Q: The target is the chemotaxis phosphatase CheX-like protein from Micrococcales: MSALDTTLIADPAQILGVAQDVFAALIDDGEVLVHEGVAPESFANPVTAWVDMRRADSSHGVRTMVRAEEADAHLVVRALLRMEPDEPVGEEDLVDAFGEIANVVGGNLKSLLPEHAELTLPTVAAEPPVLAHEMMVAQTPLAWRGACFVISLWMLV

The starting minibinder is: SDDEDFREFLEYELDYLEQFLKRKSDEFPEEQLEDFRKRIDDIREDIEEGVDDRDEFMKRLRDLVVGVLWSKREGRELRER

A: All the structures and binding changes here are computed predictions, not measurements.

Q: How does p.Tyr12Asp, in the binder's first helix, change predicted binding?

A: It boosts it greatly, and this variant becomes the incumbent, the best design so far. Tyr12 hydrogen-bonds to target Asn103 and rests against Gly107, Lys110 and Leu119. Asp12 trades those contacts for a salt bridge with Lys110, which binder Glu8 now pairs with too. Two carboxylates probably suit this lysine better than an aromatic ring does.

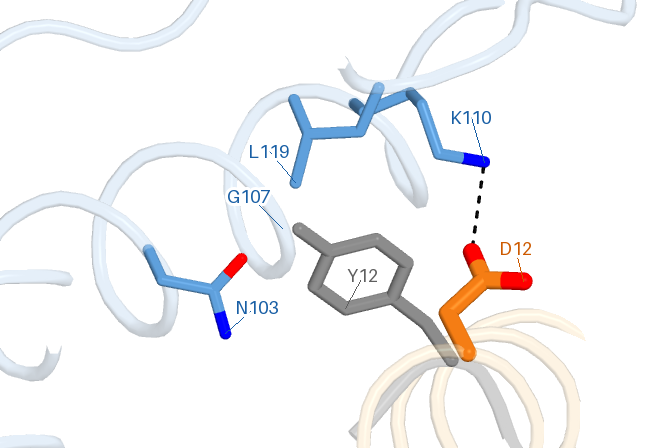
The p.Tyr12Asp site with target Asn103, Gly107, Lys110 and Leu119, showing the old side chain in gray, the new in orange and target residues in blue. These views use one predicted model apiece and draw its polar contacts as dashes; the description keeps to bonds found in a majority of the models.

Q: If we introduce p.Phe20Trp, also in the first helix, should we expect improvement?

A: No, expect a steep decline. Phe20 lies against target Asp96, whereas tryptophan only grazes it. The larger ring may not fit the same way.

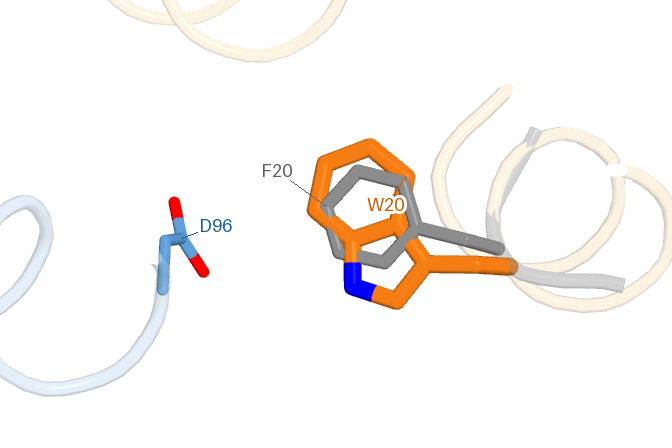
The p.Phe20Trp site with target Asp96.

Q: Is predicted binding better after p.Arg73Ile, in the third helix?

A: No, it's much worse. Arg73 forms salt bridges with target Glu87 and Asp93, and with isoleucine the binder has no reliable placement. A short hydrocarbon side chain cannot pair with those acids, which likely explains the loss.

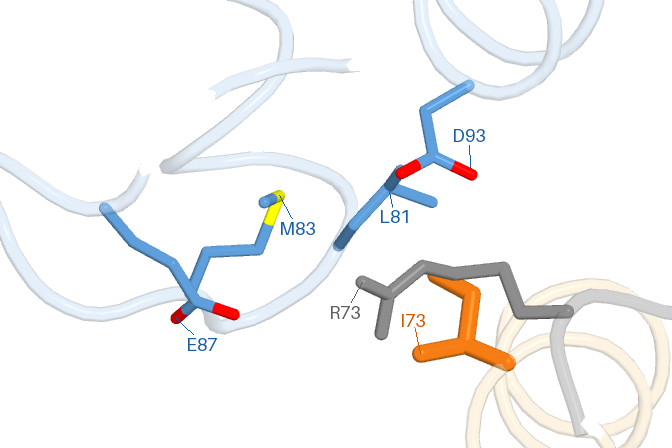
The p.Arg73Ile site with target Leu81, Met83, Glu87 and Asp93.

Q: Do p.Phe20Trp, p.Val66Leu and p.Leu69Phe together make the modelled association less stable?

A: Yes, far less stable. In the third helix, Val66 skims target Leu80, while Leu66 reaches Leu81 and Arg82. Phe69 keeps leucine's contacts with target Leu81 and Asp96 and swaps Ala97 for Glu100. However, binder Trp20 again hardly meets Asp96, and binder Asp5 and Trp70 stop packing against target Ser111 and Leu81, respectively. Since p.Phe20Trp is damaging alone, it could account for the decline.

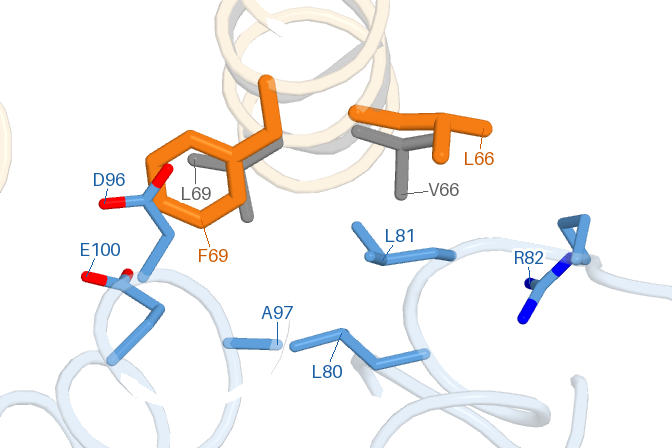
The p.Leu69Phe and p.Val66Leu sites with target Leu80, Leu81, Arg82, Asp96, Ala97 and Glu100.

Q: Which is predicted to bind more tightly, the incumbent or a variant with p.Phe9Tyr, p.Phe20Asn and p.Val65Tyr?

A: The incumbent. Its Phe9 sits on target Val104, Gly107 and Asn108, its Phe20 on Asp96 and its Val65 on Glu100. The variant docks differently: Tyr9 meets target Gly37, Val38, Ala143 and Cys148, Asn20 brushes Glu31 and Leu33, and Tyr65 lies against Arg145 and Gly146. More polar side chains may suit the original site poorly, but no single substitution can be blamed.

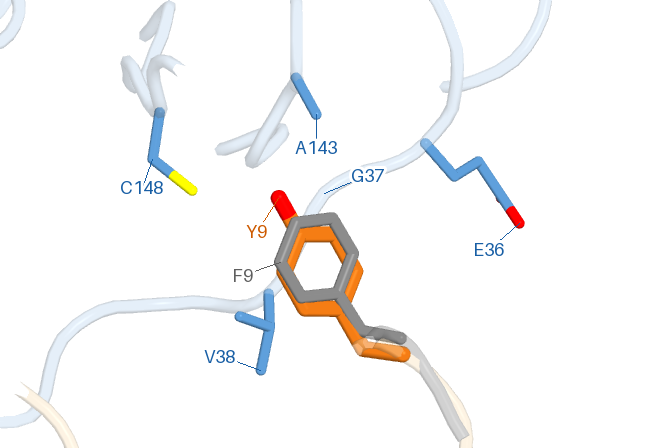
The p.Phe9Tyr site, with the old binder laid onto the new pose, beside target Glu36, Gly37, Val38, Ala143 and Cys148.

Q: Does combining p.Asp5Ser, p.Asp12Tyr and p.Phe20Met improve predicted binding?

A: No, it makes it much worse. In the first helix, Ser5 retains little of aspartate's contact with target Ser111, and Met20 has no lasting partner. Tyr12 returns to target Asn103 and Leu119 at the cost of the Lys110 salt bridge. Binder Val66 gains contact with target Arg82, but reversing the earlier gain at position 12 probably contributes to the overall loss.

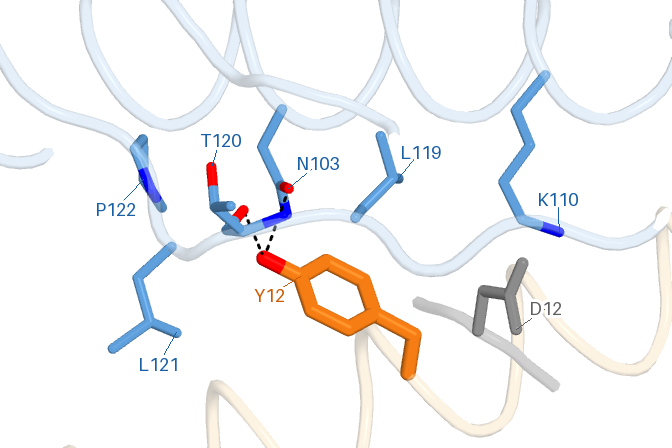
The p.Asp12Tyr site with target Asn103, Lys110, Leu119, Thr120, Leu121 and Pro122.

Q: What does p.Phe20Leu do to predicted binding?

A: It erodes it severely. Leucine loses the contact with target Asp96. Binder Arg76 gains a salt bridge to that residue, but binder Lys72 loses its bridge to target Glu92, and binder Leu69 leaves target Ala97. Position 20 seems to need phenylalanine's shape, beyond being hydrophobic.

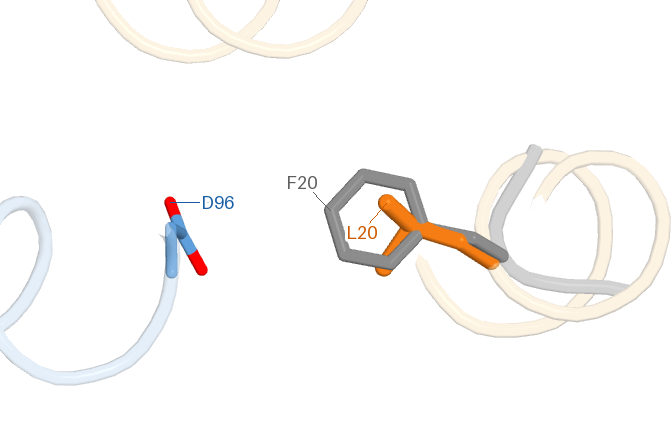
The p.Phe20Leu site with target Asp96.

Q: Should we expect the binder to improve with p.Arg73Glu?

A: No, expect a large decline. No dependable binding arrangement emerges. Glutamate puts a negative charge where arginine pairs with target Glu87 and Asp93, presumably turning attraction into repulsion.

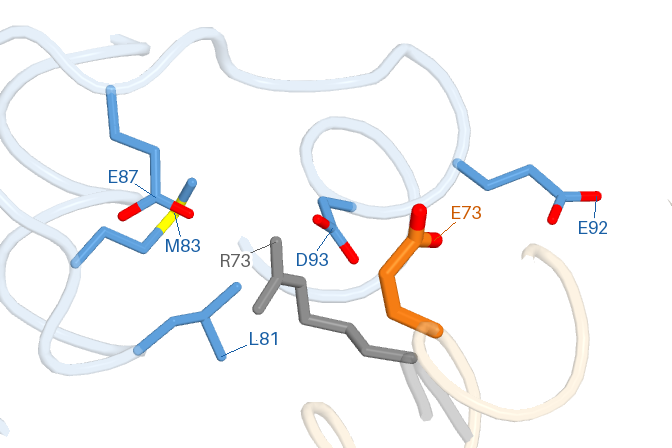
The p.Arg73Glu site with target Leu81, Met83, Glu87, Glu92 and Asp93.

Q: Is modelled binding better after p.Glu8Gln, or not?

A: It's far worse. Glu8, in the first helix, forms a salt bridge with target Lys110, while Gln8 holds no consistent contact. The two are similar in size, so the charge is probably what matters.

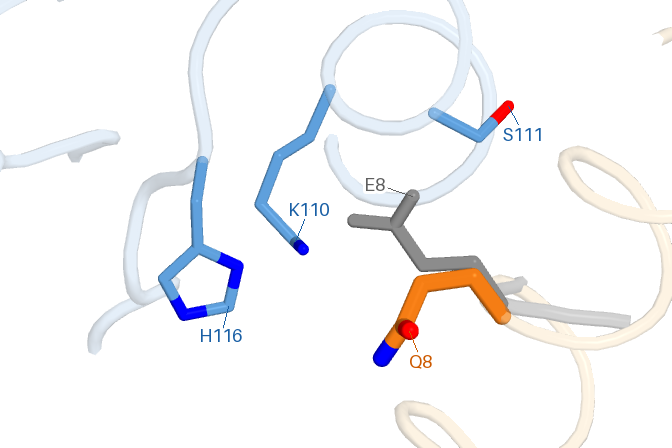
The p.Glu8Gln site with target Lys110, Ser111 and His116.

Q: Does p.Phe9Thr make the predicted association less stable?

A: Yes, it does. Phe9 covers target Val104, Gly107 and Asn108, while threonine only brushes Gly107, Asn108 and Ser111. Glycine leaves room on a helix surface, which a broad ring likely fills better than a small polar group.

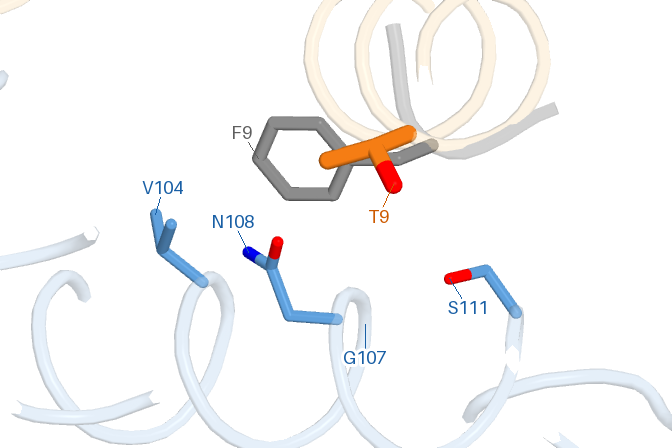
The p.Phe9Thr site with target Val104, Gly107, Asn108 and Ser111.

Q: Compare the incumbent with a variant carrying p.Glu13Pro, p.Val65Ala and p.Lys72Arg. Which should bind more tightly?

A: The incumbent, by a wide margin. Its Glu13 hydrogen-bonds to target Asn103, despite lying near the like-charged Glu100. Its Val65 rests on Glu100, and its Lys72 bridges Glu92 and Asp96. The variant cannot be placed with confidence. Proline may disrupt the first helix and alanine offers less packing surface, while arginine keeps the charge, but their effects cannot be separated.

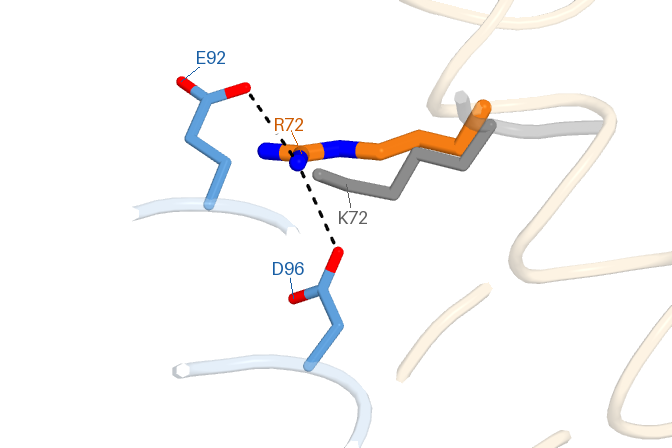
The p.Lys72Arg site with target Glu92 and Asp96.

Q: Do p.Asp5Ala, p.Val66Leu and p.Leu69Phe together improve predicted binding?

A: Yes, and this variant becomes the incumbent. Ala5 keeps the contact with target Ser111. Leu66 again reaches target Leu81 and Arg82, and Phe69 lies on Leu81, Asp96 and Glu100, although binder Trp70 stops packing against Leu81. The larger hydrophobic pair may cover this patch better, but Ala5 could share the credit. The result also supports Trp20 as the problem in the earlier combination.

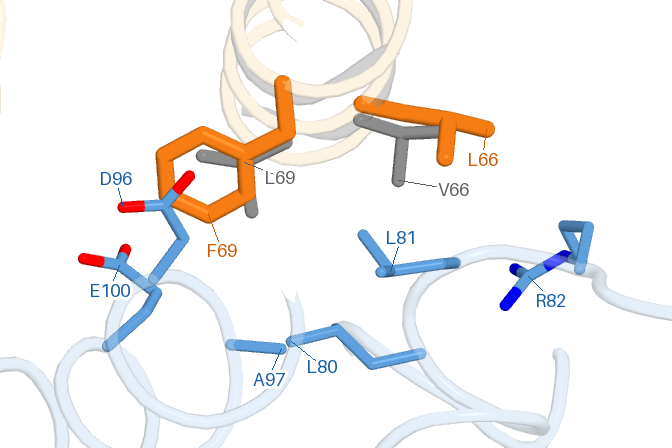
The p.Leu69Phe and p.Val66Leu sites with target Leu80, Leu81, Arg82, Asp96, Ala97 and Glu100.

Q: How do p.Phe69Arg, p.Arg73Lys and p.Arg76Leu together change modelled binding?

A: They erode it sharply, leaving no trustworthy pose. Arg69 puts a charge where phenylalanine covers target Leu81. Lys73 stays positive but may not reproduce arginine's bridges to target Glu87 and Asp93. Leu76, also in the third helix, cannot form Arg76's bridges to target Glu92 and Asp93. Any of these could contribute.

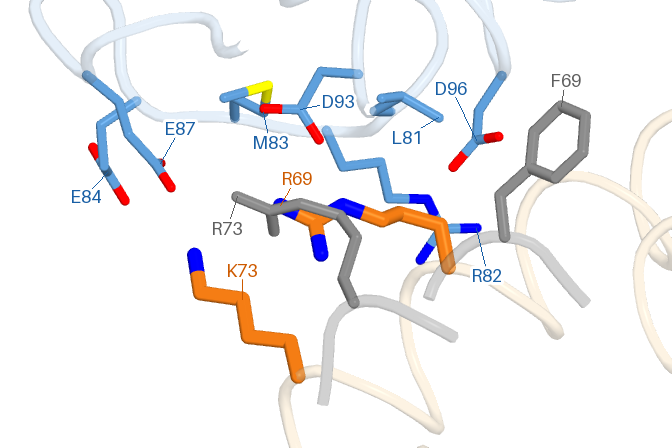
The p.Phe69Arg and p.Arg73Lys sites with target Leu81, Arg82, Met83, Glu84, Glu87, Asp93 and Asp96.

Q: If we introduce p.Lys24His, in the first helix, should we expect improvement?

A: Yes, improvement is expected, and this variant becomes the incumbent. Neither lysine nor histidine makes a persistent contact with the target, so the contacts don't explain the gain.

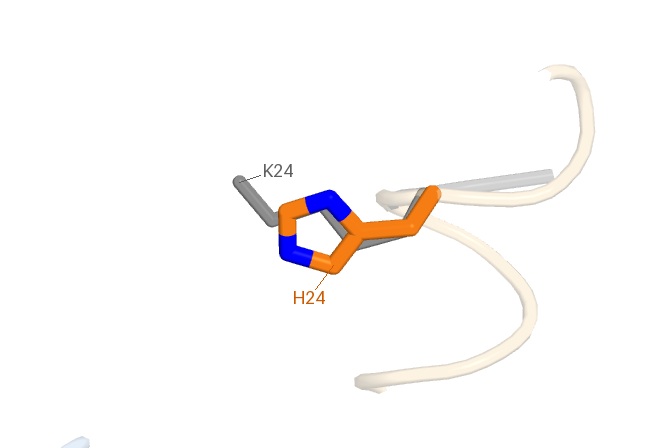
The p.Lys24His site, with no target residue close enough to be drawn.

Q: Is predicted binding better after p.Val65Ile?

A: No, it's about the same, so the incumbent stays. Isoleucine keeps valine's contact with target Glu100 and adds Leu26, while binder Lys72 gains packing against target Asp96. The extra carbon seems tolerated, but more contact brings no evident benefit.

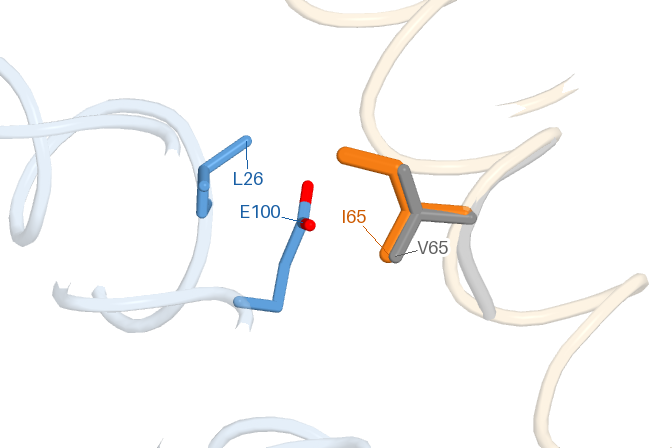
The p.Val65Ile site with target Leu26 and Glu100.

Q: Does p.Phe20Trp make the current incumbent's modelled association less stable?

A: Yes, though the drop is smaller than before. Tryptophan again makes only glancing contact with target Asp96. Binder Arg73 gains packing against target Met83, while binder Arg76 loses its packing against target Glu92. Phenylalanine still appears the better fit.

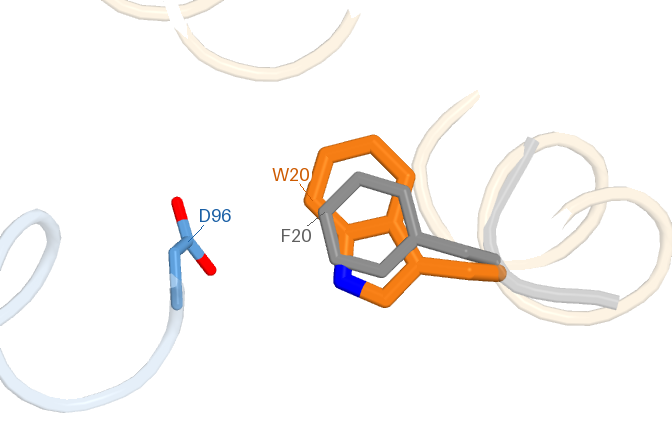
The p.Phe20Trp site in this later design, with target Asp96.

Q: Which design comes out best overall?

A: The one carrying p.Asp5Ala, p.Tyr12Asp, p.Lys24His, p.Val66Leu and p.Leu69Phe. It has a confidently modelled interface and is predicted to bind far better than the start.

Its sequence is: SDDEAFREFLEDELDYLEQFLKRHSDEFPEEQLEDFRKRIDDIREDIEEGVDDRDEFMKRLRDLVLGVFWSKREGRELRER

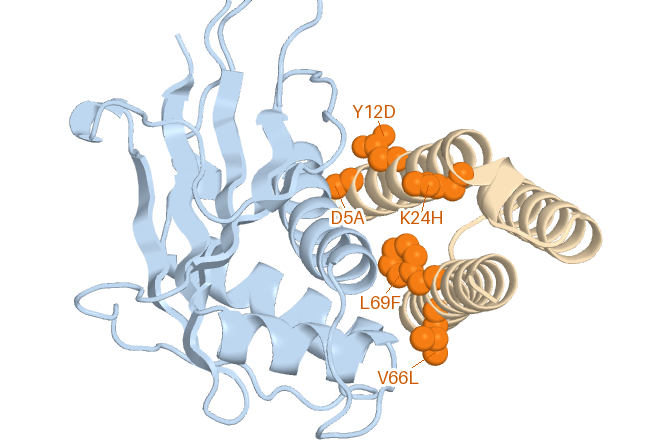
The whole final complex, with the target pale blue, the binder pale orange and side chains that differ from the start as orange spheres.

Q: What does this target want from a binder?

A: The predictions favor two helices that combine matched charges with well-fitted hydrophobic side chains. On the first, they favor acids at binder positions 8 and 12 for target Lys110, Phe9 over target Val104, Gly107 and Asn108, and Phe20 against target Asp96. Binder Tyr16 also lies on target Asn103, Leu121 and Pro122, though its importance is untested.

On the third helix, they favor Arg73 for target Glu87 and Asp93, with binder Lys72 and Arg76 pairing with nearby acids. Binder Leu66 and Phe69 cover target Leu81, but their benefit appears only as a group with Ala5. Position 65 accepts valine or isoleucine, and His24 is favored for no visible reason.

The predictions argue against removing the charges that face target Lys110, shrinking binder Phe9, putting a hydrophobic or acidic residue at position 73, or replacing Phe20, even with another hydrophobic side chain.